# Substitutions in a minibinder against a Streptomyces goshikiensis tetratricopeptide repeat protein

The target is a tetratricopeptide repeat protein from Streptomyces goshikiensis.

Target sequence: MGLVTRWFVTWLWAAALLEGVLTDRLRVLGPEHPHTLATRLDVARWLTNAGEYGRATAELYALLPEQIDALGADHPSVEATRAALSRASTQNSAAPTPTDD

Starting binder sequence: MSKREEAVLFSALLYFAKDLNADSYELGNIAMEALKEKSGDEDATYKDVIKAFKKRVKEKVKDEKKRELFYKVADLAKKAAKEELKELEAQ

Folding the sequences together gives this model.
């Protein structure tokens, strides 16, 4: 419980850090820029680590069609997003795993 | 080191981890530790964080091939972070 809680806080901190740079990249690079899209994927991946499965799933569902439109369906980032979406939605159906130690 | 600098560097590390097909979760956790180590030190720079990251990789990652991959990610991320921070400051 305590060690898992400490890592959840750290993973939420990481996601928040990435959300900050996402704001900058949206302003400077625009919503379709590959770096902006990659940042959105990373935000969702760290939300999944933190147990925020619903938020991560929602973000990935929104991201996927935008990536396809901007980069093309065969772009490696699209496959990475599909994998992240599968992982987040699978975790969303299971409770977070507490540690006994 | 500013929150913006931390965010840009962390994001660059994750970007190049994916680009080079490194385990971005394992790499990202080590990167977070290195960033937290230098957090609150106003004199610390992204170069100091990269040094801390590489030291932690040497200590924690036993596979030599994986260590070399993480070092390459770090070098690319350092260069990219420098360029992005310049662009953000120009805005």

All structures and binding outcomes described here are computational predictions, not measured results.

Trial 1. Changing glutamate 84 to lysine in helix 4 of the starting binder, which serves as the first template, makes the design far less likely to bind, by the model. Glu84 forms a salt bridge with target Arg25, whereas the variant cannot be placed reliably on the target. The charge reversal probably turns an attraction into a repulsion. The template keeps Glu84.

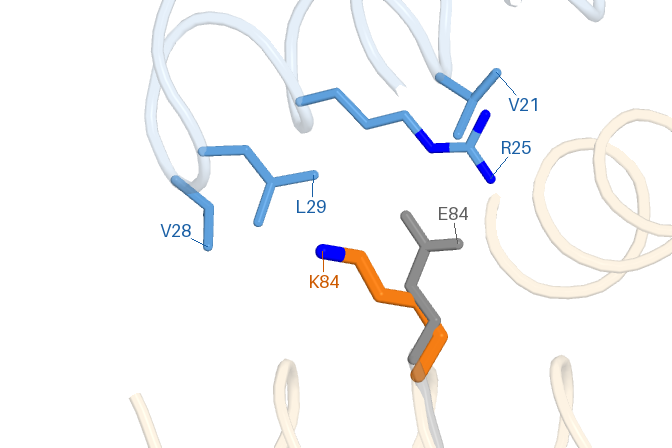
Glutamate 84 to lysine, overlaid on the template's pose, with the old side chain in gray, the new one in orange and target Val21, Arg25, Val28 and Leu29 in blue. Throughout, dashed lines are the polar contacts of just the one model drawn; the text counts only contacts that most of the models share.

Trial 2. The substitution of arginine 4 to aspartate, in binder helix 1, is strongly disfavored by the calculation. Arg4 pairs with target Asp24 while lying near the like-charged target Arg27. An acid might seem a better neighbor for Arg27, yet no dependable complex emerges, which suggests that the salt bridge to Asp24 matters more. Arg4 is retained.

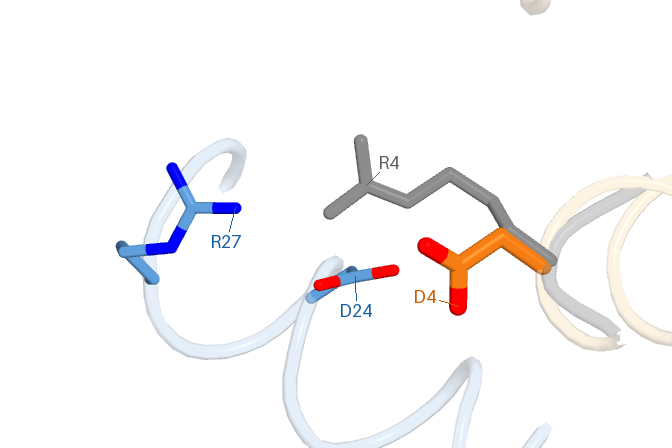
Arginine 4 to aspartate, overlaid on the template's pose beside target Asp24 and Arg27.

Trial 3. With phenylalanine 10 changed to tryptophan in helix 1, the binder is predicted to bind much more weakly. Phe10 rests against a hydrophobic patch made by target Ala14, Leu18 and Trp46, and the variant has no well-defined binding position. The larger indole ring presumably matches the shape of this patch poorly. The template is unchanged.

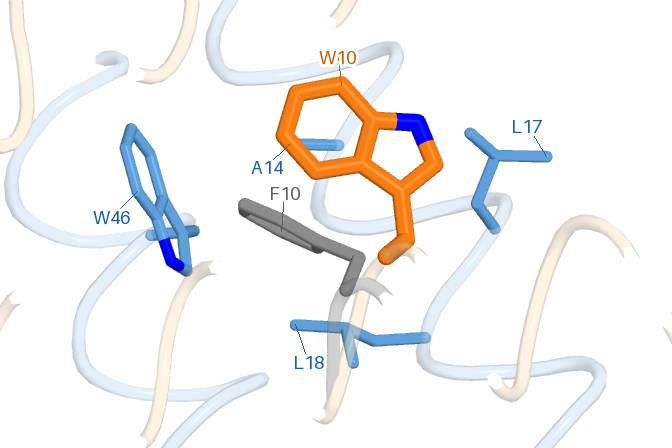
Phenylalanine 10 to tryptophan, with target Ala14, Leu17, Leu18 and Trp46.

Trial 4. In helix 2, asparagine 29 to lysine is inferior by the score and is not kept. Asn29 hydrogen-bonds to target Trp11 and lies against target Trp46; lysine contacts target Trp7 instead. Binder Tyr15, Ser24 and Met32 also lose their respective interactions with target His35, Arg45 and Trp46. A long, charged side chain may fit less well among the tryptophans than a compact amide.

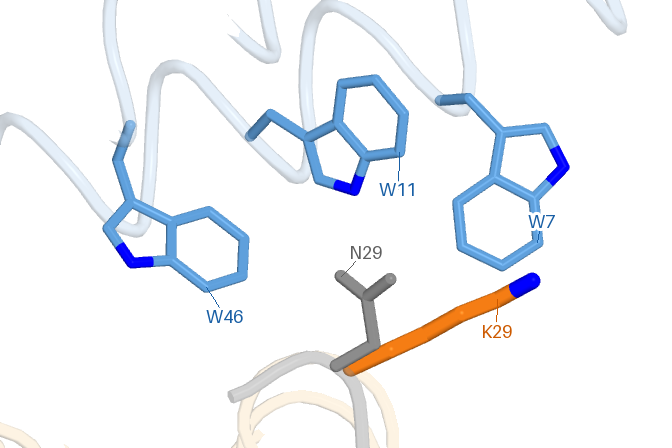
Asparagine 29 to lysine, with target Trp7, Trp11 and Trp46.

Trial 5. Tyrosine 25 to glutamate, also in helix 2, is favored by the calculation. The tyrosine ring contacts target Trp11, Trp46 and Asn49, and glutamate exchanges that packing for a hydrogen bond to Asn49. A carboxylate is a good hydrogen-bond acceptor and may also benefit from the positive charge of nearby target Arg45. The Glu25 variant becomes the template.

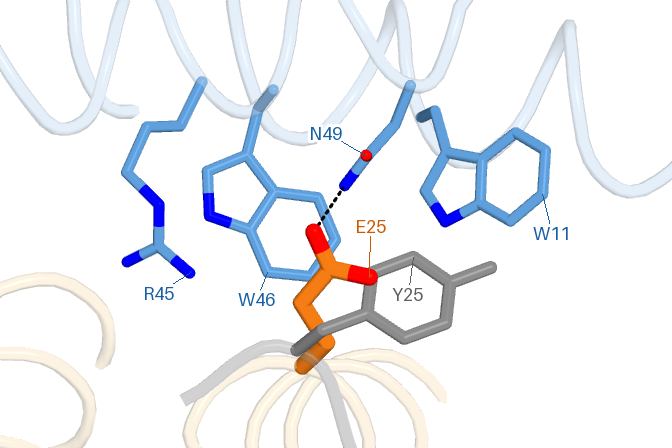
Tyrosine 25 to glutamate, with target Trp11, Arg45, Trp46 and Asn49.

Trial 6. Changing glutamate 6 to methionine in helix 1 gives a design that is predicted to bind more tightly. Glu6 touches target Leu17, and methionine keeps that contact while also reaching target Trp13. A flexible, nonpolar side chain plausibly covers these hydrophobic residues without the cost of drawing a charge out of water. Met6 joins Glu25 in the template.

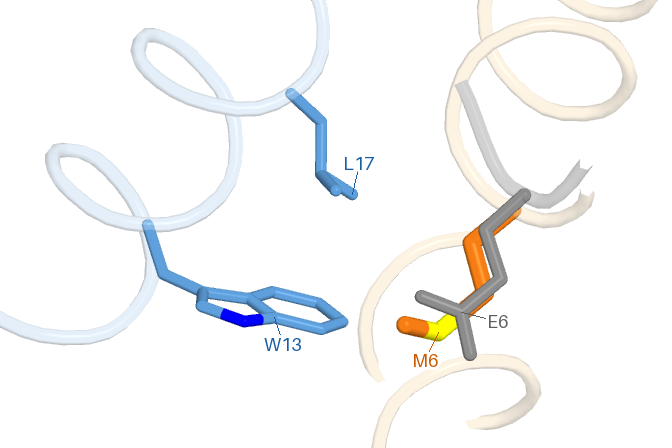
Glutamate 6 to methionine, with target Trp13 and Leu17.

Trial 7. Glutamate 26 to lysine, in helix 2, leaves the design about as likely to bind as the template, by the model. Neither side chain makes a lasting contact with the target, which probably explains why reversing the charge matters so little here. The template keeps Glu26.

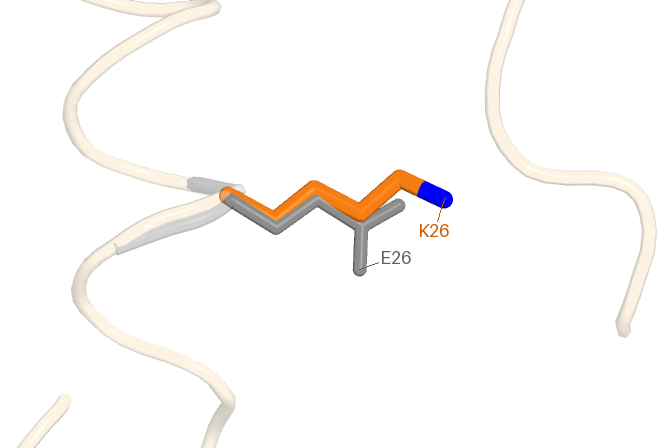
Glutamate 26 to lysine, with no target residue near enough to be drawn.

Trial 8. The substitution of asparagine 29 to histidine in helix 2 is disfavored by the calculation. In the current template, Asn29 sits against target Trp7 and Trp46 and hydrogen-bonds to target Trp11. Histidine keeps the hydrogen bond but packs only against Trp11, and binder Ser24 loses its hydrogen bond to target Arg45. Bonding to Trp11 thus appears insufficient without the fit of the smaller side chain, and Asn29 stays.

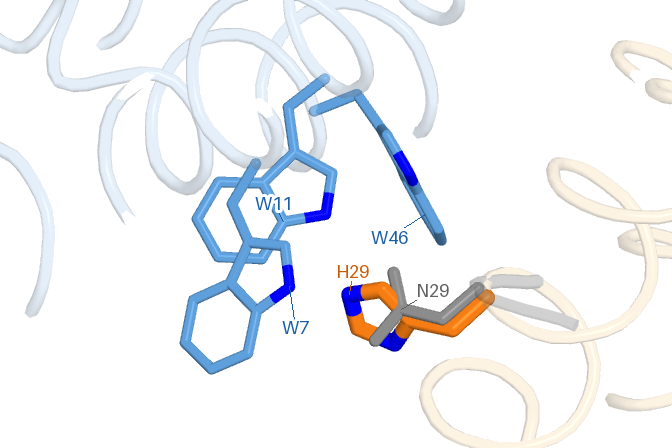
Asparagine 29 to histidine, with target Trp7, Trp11 and Trp46.

Trial 9. In helix 1, phenylalanine 10 to tyrosine is far inferior by the score and is discarded. Tyrosine meets the same target residues, Ala14, Leu18 and Trp46, although binder Met32 no longer touches Trp46. These contacts do not account for so large a decline. One possibility is that the added hydroxyl is poorly accommodated in a nonpolar site.

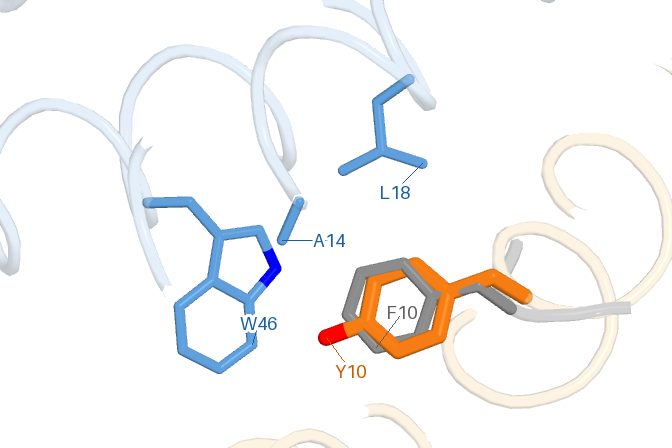
Phenylalanine 10 to tyrosine, with target Ala14, Leu18 and Trp46.

Trial 10. With glutamate 84 changed to tyrosine in helix 4, the binder is predicted to bind far more weakly. The substitution removes the acid that pairs with target Arg25, and the model finds no convincing arrangement of the two proteins. An aromatic ring can stack against arginine, but here it seems unable to replace the salt bridge. Glu84 remains.

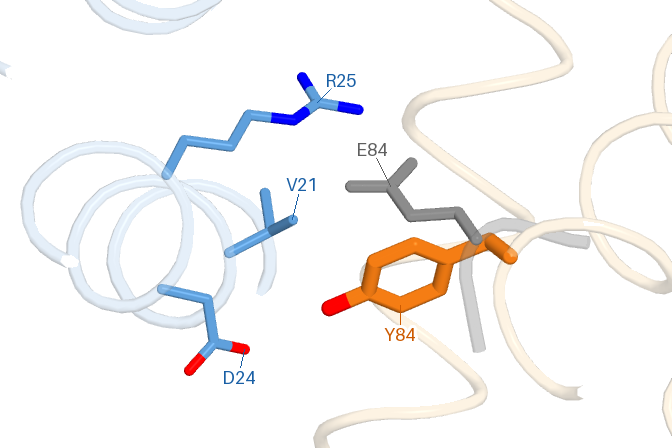
Glutamate 84 to tyrosine, overlaid on the template's pose beside target Val21, Asp24 and Arg25.

Trial 11. Alanine 7 to phenylalanine, in helix 1, makes the design much less likely to bind, by the model. The alanine methyl already touches target Leu17, and with phenylalanine the binder's placement becomes uncertain. The two proteins probably approach too closely here to admit a ring. The substitution is dropped.

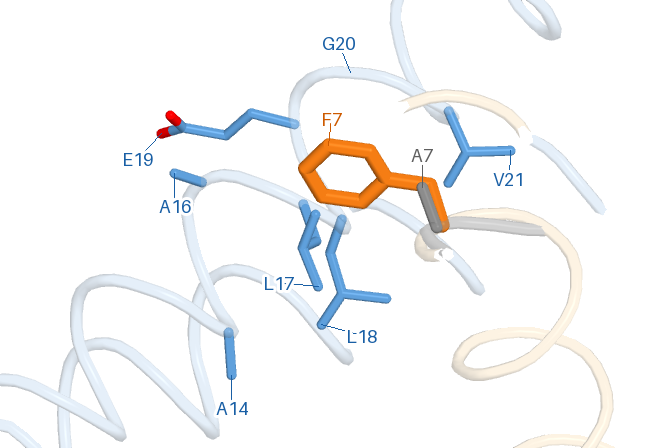
Alanine 7 to phenylalanine, overlaid on the template's pose among target residues including Ala14, Leu17, Leu18, Gly20 and Val21.

Trial 12. Changing arginine 4 to tryptophan in helix 1 yields a markedly inferior design by the score. Tryptophan cannot reproduce the salt bridge from Arg4 to target Asp24, and no trustworthy bound structure results. Since an acid and a neutral aromatic both fare badly, the positive charge is probably what this position needs. The template keeps Arg4.

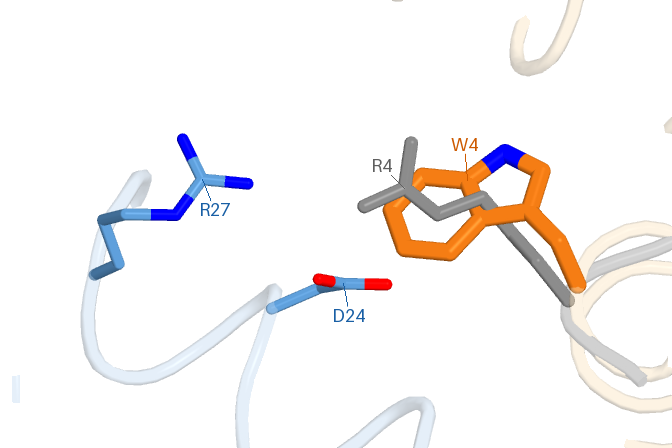
Arginine 4 to tryptophan, overlaid on the template's pose beside target Asp24 and Arg27.

Trial 13. After a change of asparagine 29 to phenylalanine in helix 2, the binder is predicted to bind more weakly. The ring retains contact with target Trp7 but gives up target Trp46 and the hydrogen bond to target Trp11. Together with lysine and histidine, this points to a preference for a small polar residue despite the aromatic surroundings. Asn29 is retained.

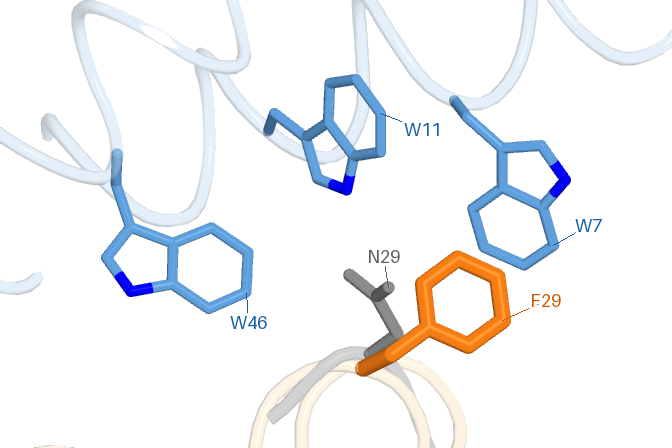
Asparagine 29 to phenylalanine, with target Trp7, Trp11 and Trp46.

Trial 14. Phenylalanine 10 to methionine, in helix 1, is heavily disfavored by the calculation. Methionine still reaches target Trp46 but not target Ala14 or Leu18, and binder Glu25 loses a salt bridge to target Arg45 and its hydrogen bond to target Asn49. Taken with tryptophan and tyrosine, the result implies that the site requires the particular shape of a phenyl ring as well as its hydrophobicity. Phe10 stays.

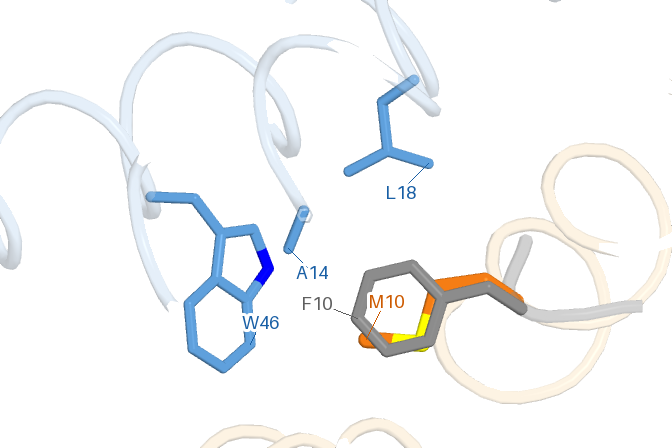
Phenylalanine 10 to methionine, with target Ala14, Leu18 and Trp46.

Trial 15. In helix 4, leucine 88 to proline leaves the design far less likely to bind, by the model. Leu88 lies against target Asp24, while the proline variant adopts no clear position on the target. Proline removes the reach of the leucine side chain and tends to distort helices, and either effect could contribute. The template is unchanged.

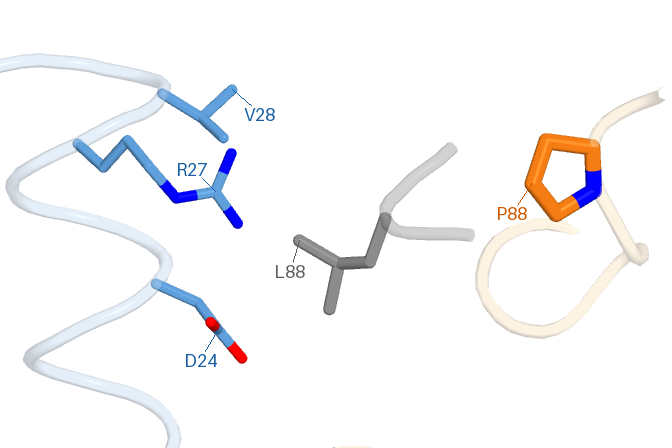
Leucine 88 to proline, overlaid on the template's pose beside target Asp24, Arg27 and Val28.

Trial 16. The substitution of leucine 14 to isoleucine in helix 1 is roughly level with the template by the score. Leu14 contacts target Leu18, Asp42 and Trp46, of which isoleucine keeps only Trp46. The lost contacts carry no evident penalty, so a similarly sized hydrophobic residue against Trp46 may suffice. Leu14 is kept.

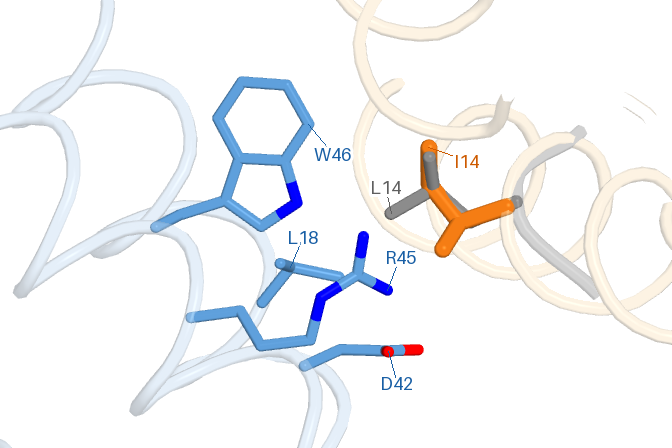
Leucine 14 to isoleucine, with target Leu18, Asp42, Arg45 and Trp46.

Trial 17. Glutamate 84 to tryptophan, in helix 4, is strongly disfavored by the calculation and is not adopted. Target Arg25 again loses its salt-bridge partner, and the complex cannot be modelled with confidence. Lysine, tyrosine and tryptophan differ widely in chemistry but all lack a negative charge, which is the simplest explanation for their shared outcome.

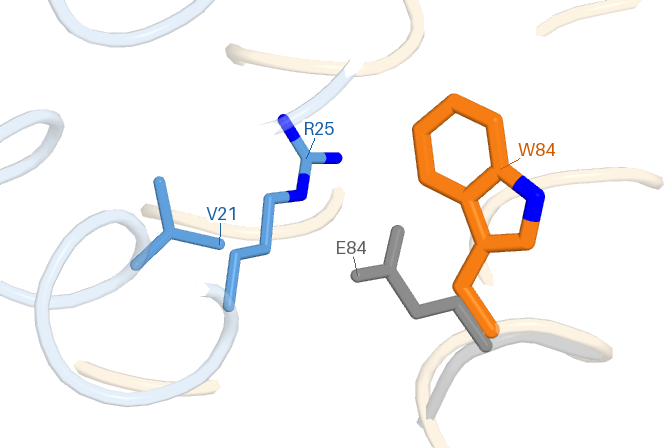
Glutamate 84 to tryptophan, overlaid on the template's pose beside target Val21 and Arg25.

Trial 18. With leucine 88 changed to alanine in helix 4, the binder is predicted to bind much more weakly. Leucine reaches target Asp24, but alanine makes no persistent contact. Elsewhere, binder Asn29 separates from target Trp46, and a new salt bridge between binder Glu25 and target Arg87 does not compensate. Because alanine suits helices, the loss of leucine's bulk is the likelier common factor with proline. Leu88 remains.

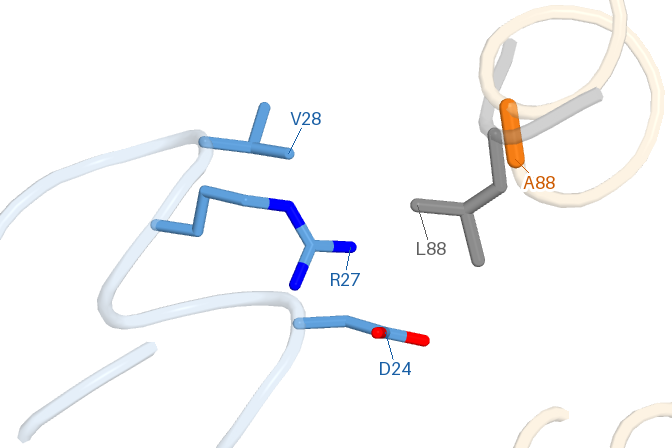
Leucine 88 to alanine, with target Asp24, Arg27 and Val28.

Trial 19. Alanine 7 to glycine, in helix 1, is superior by the score. Where alanine presses on target Leu17, glycine only grazes target Leu17, Leu18 and Val21, and binder Lys3 gains a contact with Leu17. Glycine usually costs some helix stability, but removing the methyl may let this helix settle closer to the target, consistent with the poor result for phenylalanine. Gly7 enters the template.

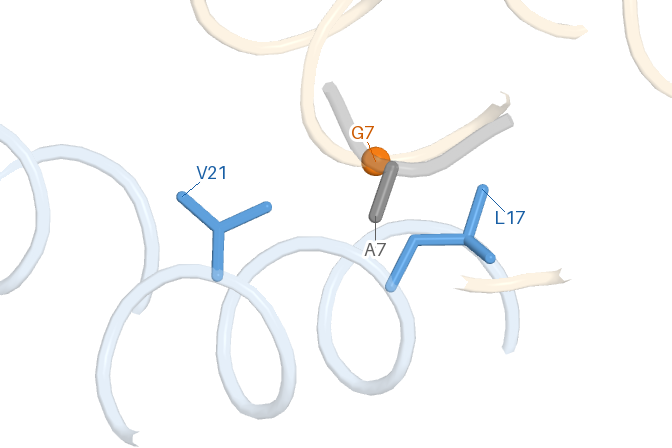
Alanine 7 to glycine, with target Leu17 and Val21.

The best design overall combines glutamate 6 to methionine, alanine 7 to glycine and tyrosine 25 to glutamate. By the model, it is far more likely to bind than the starting design, and its interface is predicted with confidence.

Final binder sequence: MSKREMGVLFSALLYFAKDLNADSEELGNIAMEALKEKSGDEDATYKDVIKAFKKRVKEKVKDEKKRELFYKVADLAKKAAKEELKELEAQ

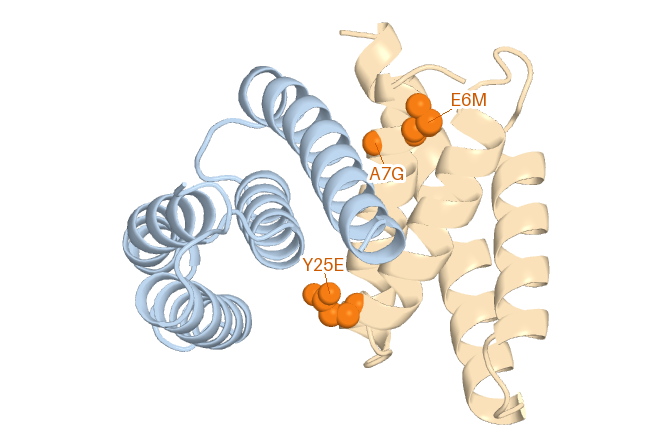
The whole final complex, with the target in pale blue, the binder in pale orange and the side chains that differ from the start as orange spheres.

Against this target, the predictions favor a closely fitted hydrophobic center supported by specific charge pairs. Binder position 10 calls for phenylalanine against target Ala14, Leu18 and Trp46. Around it, position 7 does best with glycine, position 6 benefits from a nonpolar side chain spanning target Trp13 and Leu17, and position 14 accepts leucine or isoleucine. The target's Asp24 and Arg25 appear to need oppositely charged partners, supplied by binder Arg4 and Glu84, with the bulk of binder Leu88 alongside.

On binder helix 2, the calculations prefer polar residues at two sites: glutamate at position 25, hydrogen-bonded to target Asn49, and asparagine at position 29, among the target's tryptophans. Binder Met32, Leu35 and Lys36 cover more of this tryptophan-rich surface, while binder Ser11 and Lys18 in helix 1 engage target Arg25 and Asp42, respectively, though no trial tests these positions. The predictions argue against removing or reversing the charges at binder positions 4 and 84, replacing the phenyl ring at 10 even with a close relative, adding bulk at 7 or 29, and shortening the side chain at 88.